User: The target is a bacterial sulfurtransferase of the TusA family.

Target sequence: MSSKDQTDSVKTAPSPSVEAATLVPDVRLDAGLSGCGELTLLIFQAMKQLAPGQTLEVLAYDLAASVDIPAWCRQTRNSLLITDLATRPQRFVIQKQR

Starting minibinder: SREELERQVANAFRMFGEFDKEIKRLLRNSESPADKRLLRKLYRLLMRARKALEEVEEKDVADAMITINGFFRKLGLILAKIAARQ

A model of the two together, with the target as the first chain:
Amino acid sequence: MSSKDQTDSVKTAPSPSVEAATLVPDVRLDAGLSGCGELTLLIFQAMKQLAPGQTLEVLAYDLAASVDIPAWCRQTRNSLLITDLATRPQRFVIQKQR
Amino acid sequence: SREELERQVANAFRMFGEFDKEIKRLLRNSESPADKRLLRKLYRLLMRARKALEEVEEKDVADAMITINGFFRKLGLILAKIAARQ
Repeated sequence: MSSKDQTDSVKTAPSPSVEAATLVPDVRLDAGLSGCGELTLLIFQAMKQLAPGQTLEVLAYDLAASVDIPAWCRQTRNSLLITDLATRPQRFVIQKQR
Repeated sequence: SREELERQVANAFRMFGEFDKEIKRLLRNSESPADKRLLRKLYRLLMRARKALEEVEEKDVADAMITINGFFRKLGLILAKIAARQ
């Protein structure tokens, strides 16, 4: 009869499978053709919204991404978990450390 | 050190002012529609980066400076190329 006020979601579907959960980042940033320094600004702004341990997926067409993103991660002490340069766009997954 | 980071932030605001002037100068001198579109995009990015630093919380200042210094390097190279074409 009553179908309401389950605040924690009757619509919480079954959790994604463990494999799907490990492949699904917490936030996705499609940077497109962002260049001219915009890419790392977008990454910085997206990473601010994450808690430690959360992950950001970045999709980038800018050829400089393969140099700029790893350098940014090293300098900011965040973990670069995935670097996939074989696809277009290129794919990176960054884990926030602090 | 905290004092060194504060000095970097102060220098960054000075650099924002210098790049503001240079982009405006290049816009005034440009006859290339493509370069004008690029310069306007760079100006918007400059303002977004400045705002990000103005609003940054203390815990994020070091990462913001890393990000902004990287942006300054790329911006300087692009503006030099545009200037060389004028």

Expert: Every structure and outcome here reflects a computational prediction of the interface rather than a laboratory measurement.

User: I'm deciding whether to order the A52S variant. Is it predicted to bind better or worse than its parent, the starting design?

Expert: Worse; predicted binding drops. Binder Ala52, in helix 2, only grazes target Leu41 and Gln45. With serine, the complex cannot be placed reliably. A hydroxyl may be unwelcome beside the nonpolar leucine.

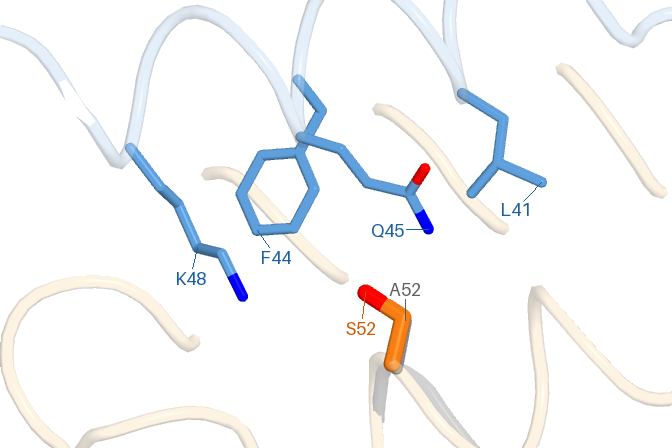
A52S beside target Leu41, Phe44, Gln45 and Lys48, with the old side chain gray, the new one orange and target residues blue. Only one of the repeated predictions is pictured each time, with dashes for its possible hydrogen bonds; the discussion ignores those that don't recur across predictions.

User: True or false: L45D+D60F would boost affinity.

Expert: False; predicted affinity falls steeply. In the parent, Leu45 on helix 2 rests against target Glu38, and Asp60 on helix 3 meets target Phe44 and Lys48. The variant has no dependable binding mode. Repulsion between the new aspartate and Glu38 is plausible, though either replacement could be responsible.

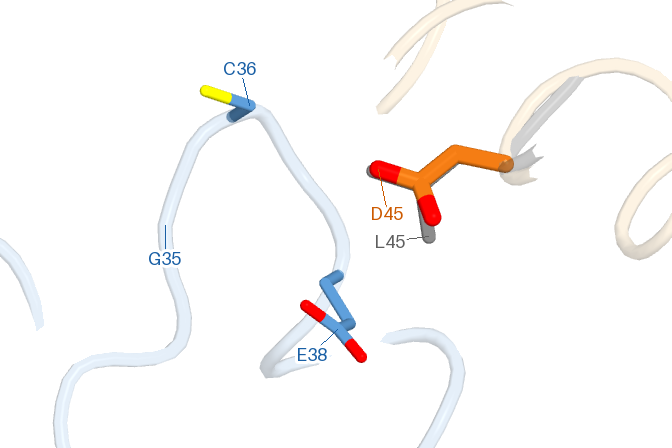
L45D laid onto the parent's pose, with target Gly35, Cys36 and Glu38.

User: State whether A49V+I66S is favorable or unfavorable for binding.

Expert: Strongly unfavorable, as modelled. Binder Ala49, in helix 2, brushes target Leu41, while Ile66 in helix 3 lies against target Gln75 and Thr76. Serine would offer less packing surface, but without a trustworthy pose for the variant, the cause stays uncertain.

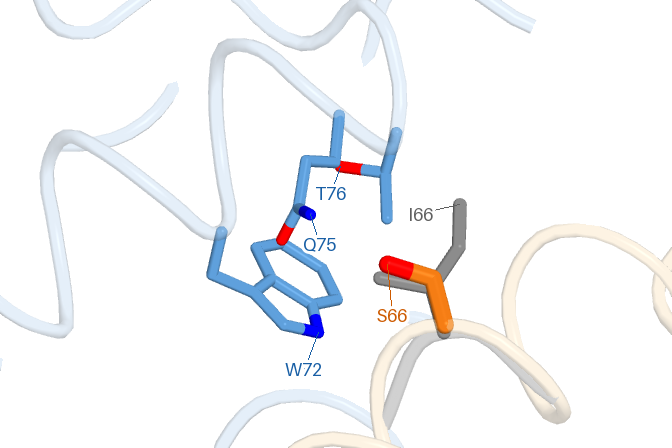
I66S laid onto the parent's pose, with target Trp72, Gln75 and Thr76.

User: Does F71W+I78V reduce binding?

Expert: Yes, it greatly reduces predicted binding. On binder helix 3, Phe71 covers target Gly37 and Ile78 touches target Cys36. No convincing complex emerges afterward. Tryptophan might crowd this close approach, or the shorter valine might fail to reach.

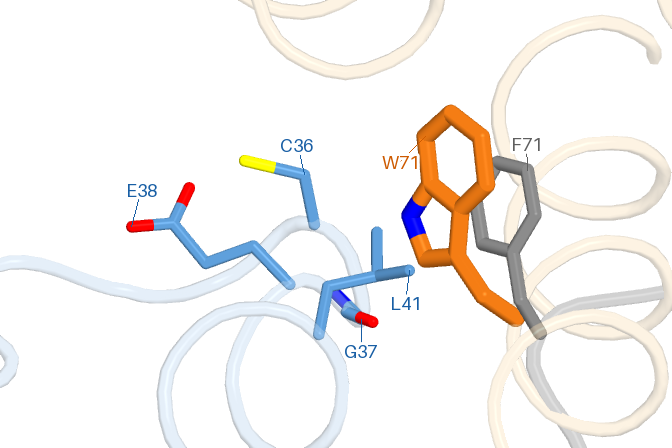
F71W with target Cys36, Gly37, Glu38 and Leu41.

User: Is binding gained or reduced with L42R+I66M?

Expert: Sharply reduced, in the prediction. Binder Leu42, in helix 2, contacts target Cys36, and binder Ile66 meets target Gln75 and Thr76. Both become longer and more flexible, and one gains a charge. The variant's placement is too uncertain to show which matters.

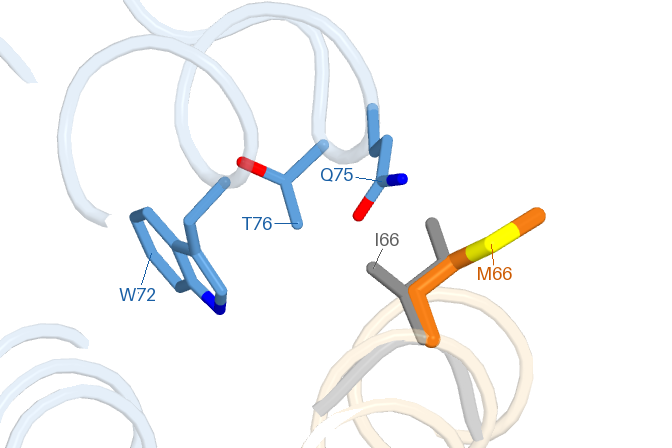
I66M with target Trp72, Gln75 and Thr76.

User: Would D20E bind better or worse than the parent?

Expert: Better; predicted binding improves, and this becomes the parent. Binder position 20, in helix 1, has no lasting target contact as either aspartate or glutamate, so the contacts don't explain the gain.

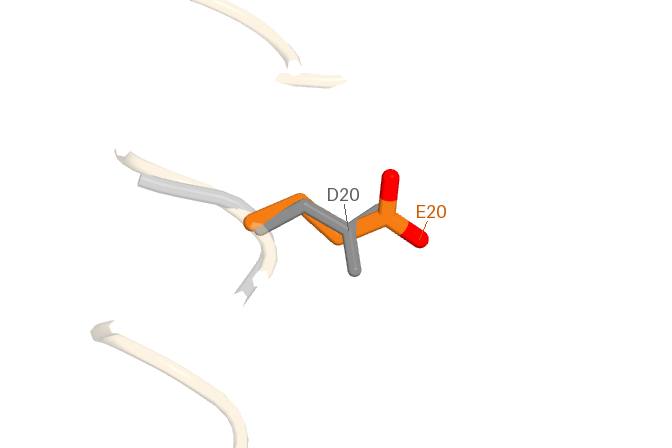
D20E, with no target residue near enough to draw.

User: True or false: L38F+A49F would raise affinity.

Expert: True; computed affinity rises greatly, and both replacements carry forward. On binder helix 2, Phe38 settles against target Cys36, which leucine only grazed, and Phe49 covers target Gly37 and Leu41. Binder Leu45 also reaches Cys36, and binder Arg48 adds packing against target Glu38 and Leu41.

Binder Thr67 loses its Leu41 contact, while a like-charge approach between binder Lys59 and target Lys96 disappears. The rings probably fill spare space, since glycine leaves room for a flat side chain, but this step doesn't separate their contributions.

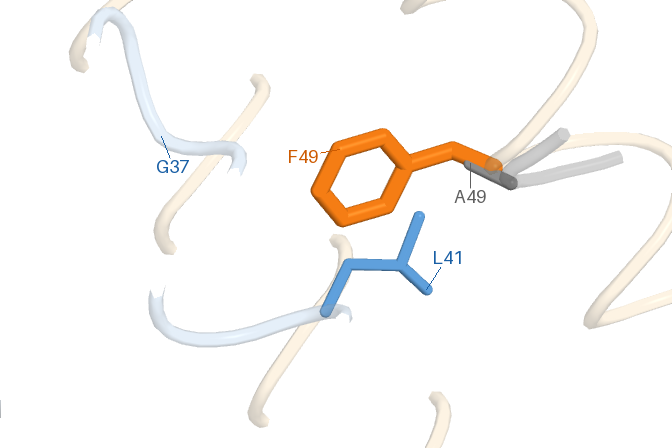
A49F with target Gly37 and Leu41.

User: Is K59Y+I66R favorable or unfavorable?

Expert: Very unfavorable for predicted binding. In helix 3, binder Lys59 skims target Lys48, whereas tyrosine leans on target Arg98 and hydrogen-bonds to its backbone. Binder Arg66 keeps isoleucine's contacts and bonds to the backbone of target Gln75, but sits near target Arg77 and Arg98. Repulsion may outweigh the added hydrogen bonds.

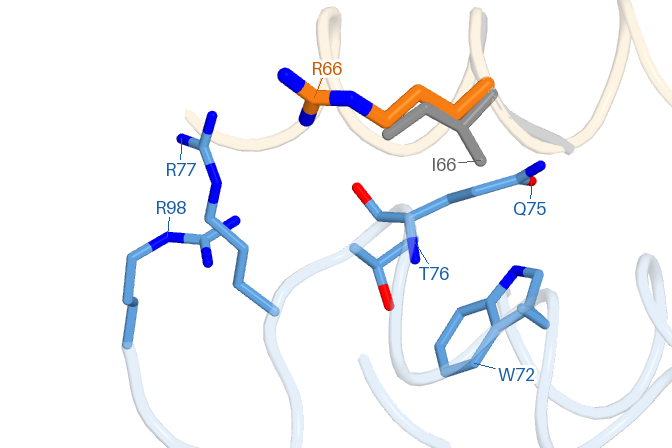
I66R with target Trp72, Gln75, Thr76, Arg77 and Arg98.

User: Does K74L reduce binding?

Expert: Yes, it reduces modelled binding. Binder Lys74, in helix 3, lies against target Gly37 and forms a salt bridge with target Asp68. Leucine trades both for contact with target Cys36, which binder Leu42 and Leu45 lose. This suggests Asp68 needs a polar partner.

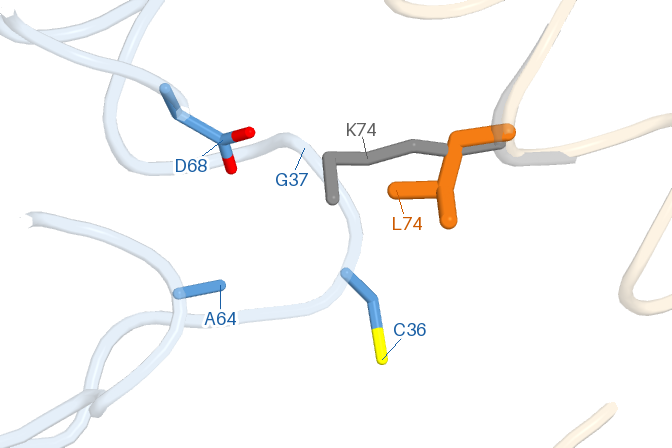
K74L with target Cys36, Gly37, Ala64 and Asp68.

User: Is binding gained or reduced with T67V+K74R?

Expert: Predicted binding is much reduced. Binder Thr67, in helix 3, touches target Thr40 and Phe44 and hydrogen-bonds to target Trp72. Valine keeps that packing and adds target Leu41, but has no hydroxyl for the bond. Binder Arg74 retains the salt bridge and adds target Cys36, while binder Phe38 and Arg48 lose Cys36 and Leu41, respectively. The missing hydrogen bond is a likely contributor, though it isn't isolated.

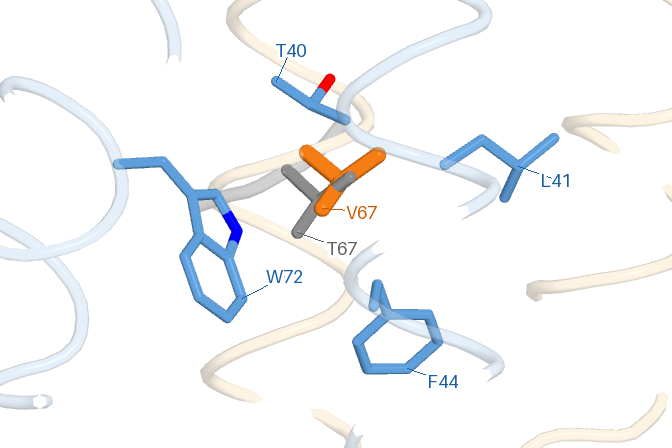
T67V with target Thr40, Leu41, Phe44 and Trp72.

User: I'm considering M65I+G76K. Should I expect better or worse binding?

Expert: Better; expected binding improves, and the parent now includes both. Neither position on binder helix 3 touches the target steadily, before or after. An effect on the binder's own fold is possible, but the contacts offer no explanation.

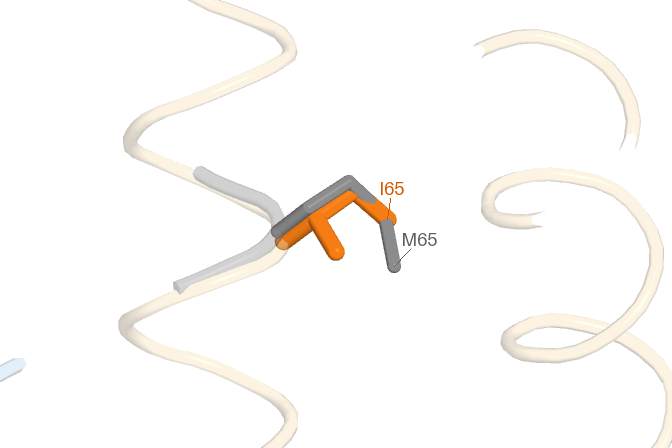
M65I, with no target residue close enough to show.

User: True or false: F49L+D63I would boost affinity.

Expert: False; predicted affinity drops a long way. Binder Leu49 keeps target Leu41 but gives up target Gly37, which binder Phe71 picks up. Binder Leu45 and Arg48 lose packing on target Cys36 and Glu38, respectively. In helix 3, binder Ile63 retains aspartate's contacts with target Phe44 and Thr76 and adds Trp72. Losing the ring, the charge or both may outweigh that extra contact.

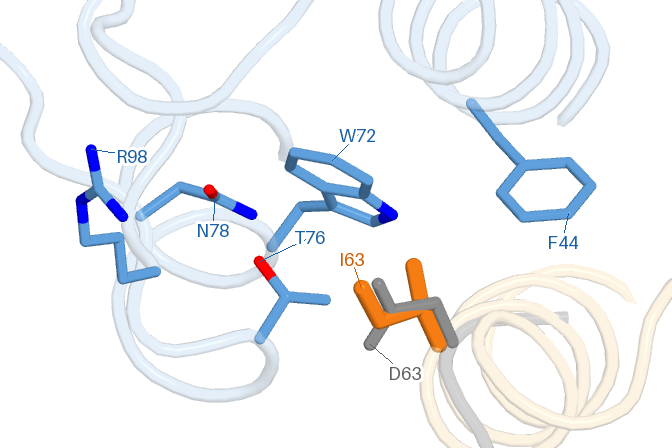
D63I with target Phe44, Trp72, Thr76, Asn78 and Arg98.

User: State whether F49I+K74R is favorable or unfavorable.

Expert: Unfavorable, by prediction. Binder Arg74 preserves lysine's contacts, while binder Ile49 holds target Leu41 but not Gly37. Binder Phe71 gains target Cys36 and Gly37, and binder Arg48 stops packing against target Glu38 and Leu41. The missing ring is again a suspect, although arginine may contribute.

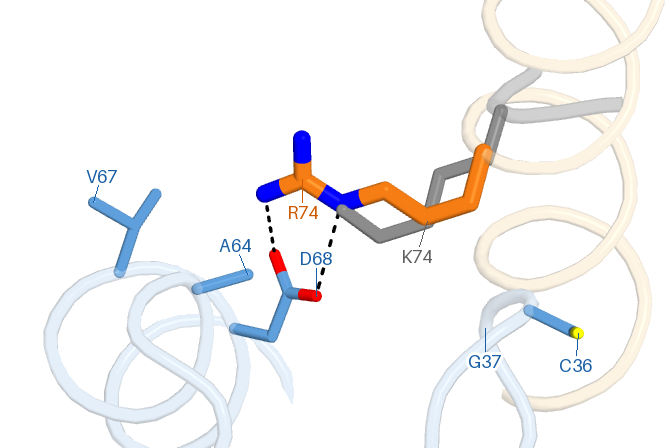
K74R with target Cys36, Gly37, Ala64, Val67 and Asp68.

User: Does L42K+K74Q reduce binding?

Expert: No, predicted binding roughly holds, and the parent stays. Binder Lys42 keeps touching target Cys36 and bonds to its backbone, though binder Phe38 and Leu45 lose that cysteine. Binder Gln74 replaces the salt bridge with hydrogen bonds to target Asp68 and the Gly37 backbone. The new bonds may offset the losses.

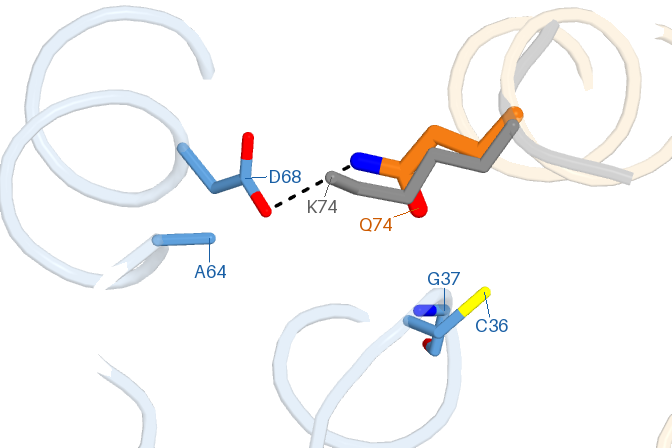
K74Q with target Cys36, Gly37, Ala64 and Asp68.

User: Is binding gained or reduced with V56M+T67Q?

Expert: Heavily reduced, as computed. Val56, in a binder loop, lightly touches target Phe44, which binder Thr67 also contacts while bonding to target Trp72. The variant yields no reliable pose, so crowding by the longer side chains is only a guess.

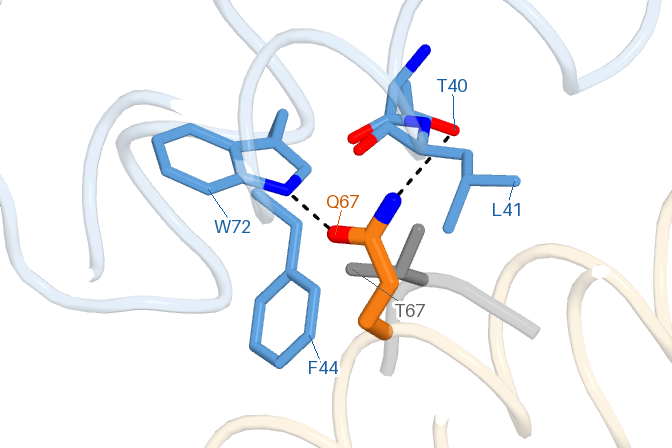
T67Q with target Thr40, Leu41, Phe44 and Trp72.

User: Would A64N+F71L bind better or worse than the parent?

Expert: Worse; modelled binding drops. Binder position 64, in helix 3, meets target Phe44 as either residue. Binder Phe71 skims target Cys36 and Gly37, but leucine skims only Cys36, and binder Arg48 loses target Leu41. A polar amide against Phe44 or the smaller side chain at 71 could be the cost.

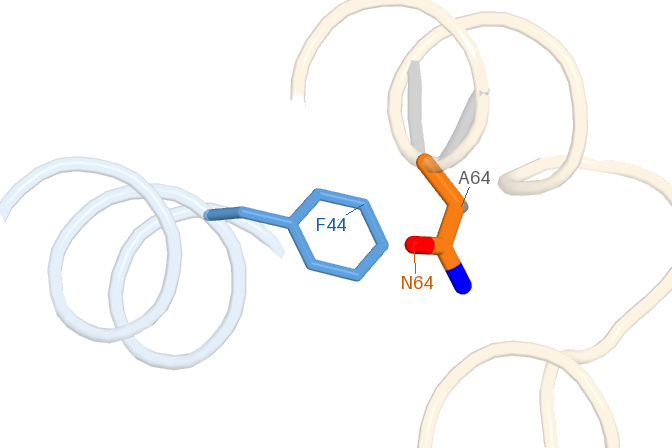
A64N with target Phe44.

User: True or false: F38L+F49H would raise affinity.

Expert: False; predicted affinity stays about level, so the parent remains. Binder Leu38 hardly reaches target Cys36, and binder His49 keeps target Leu41 but not Gly37. Binder Thr67 and Phe71 pick up Leu41 and Gly37, respectively. Histidine's flat ring may stand in for phenylalanine, even without the glycine contact.

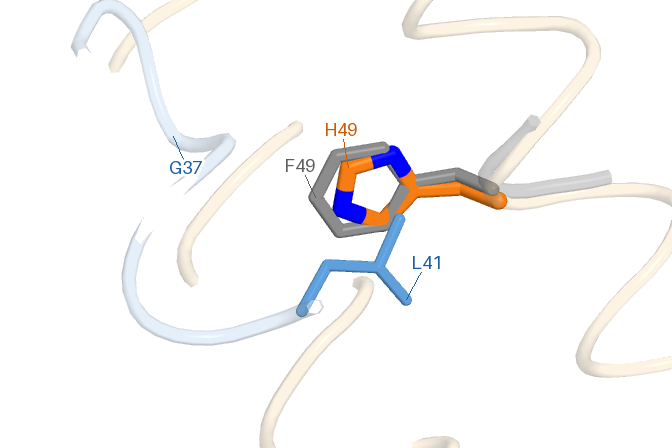
F49H with target Gly37 and Leu41.

User: Is D63Y favorable or unfavorable?

Expert: Unfavorable for computed binding. Binder Tyr63 touches target Phe44 and Thr76 just as aspartate does, so the contacts leave the drop unexplained. Taken with the isoleucine variant, it hints that a small acidic residue suits this spot near target Arg98.

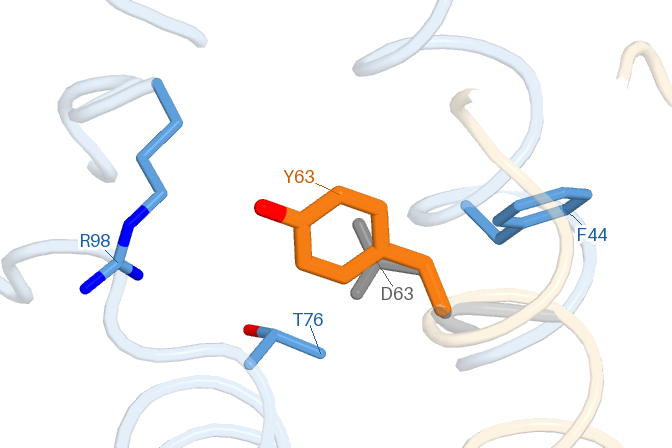
D63Y with target Phe44, Thr76 and Arg98.

User: Does F38L+A64L reduce binding?

Expert: No, predicted binding is about the same, and the parent is kept. Binder Leu38 again loosens contact with target Cys36. Binder Leu64 rests on target Phe44 as alanine does, while binder Thr67 loses that contact. The ring at 38 looks dispensable, and 64 seems to tolerate a larger nonpolar residue.

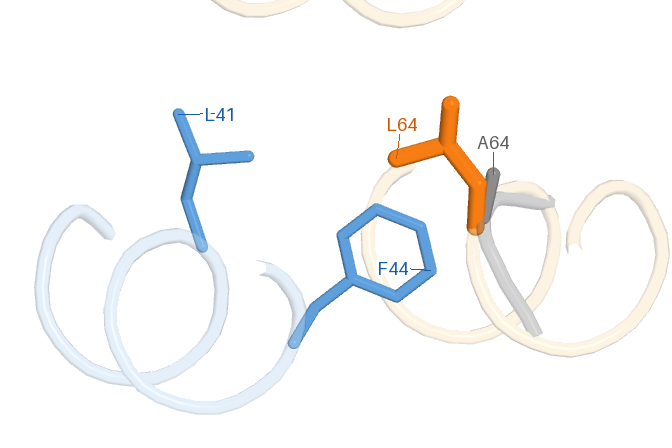
A64L with target Leu41 and Phe44.

User: Which design is best overall?

Expert: The one carrying D20E+L38F+A49F+M65I+G76K, which has a confidently modelled interface and is predicted to bind far better than the start.

Final sequence: SREELERQVANAFRMFGEFEKEIKRLLRNSESPADKRFLRKLYRLLMRFRKALEEVEEKDVADAIITINGFFRKLKLILAKIAARQ

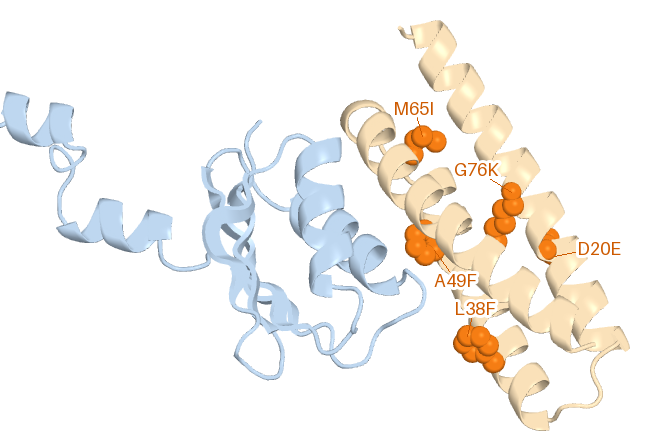
The whole final complex, target pale blue and binder pale orange, with side chains that differ from the start as orange spheres.

User: What does this target want from a binder?

Expert: The predictions favor two helices that combine nonpolar packing with a few polar anchors. Binder Phe38, Leu42, Leu45 and Ile78 gather around target Cys36, though leucine can serve at 38. A flat ring at binder position 49 appears to suit target Leu41, and binder Arg48 supplies a salt bridge to target Glu38.

Along binder helix 3, they favor Asp60, Asp63 and a nonpolar residue at 64 against target Phe44, with Ile66 against target Gln75 and Thr76. Binder Thr67 offers a small hydroxyl-bearing side chain to target Trp72, and position 74 seems to need a polar partner for target Asp68, such as lysine or perhaps glutamine.

They disfavor serine at binder position 52, tyrosine at 63 and leucine at 74. Paired replacements also caution, less directly, against like charges facing target Glu38 or Arg77 and Arg98, branched aliphatic residues at 49, and replacing binder Ile66, Thr67 or Phe71. Extra contacts alone don't ensure better predicted binding, and positions that make no steady target contact can still matter.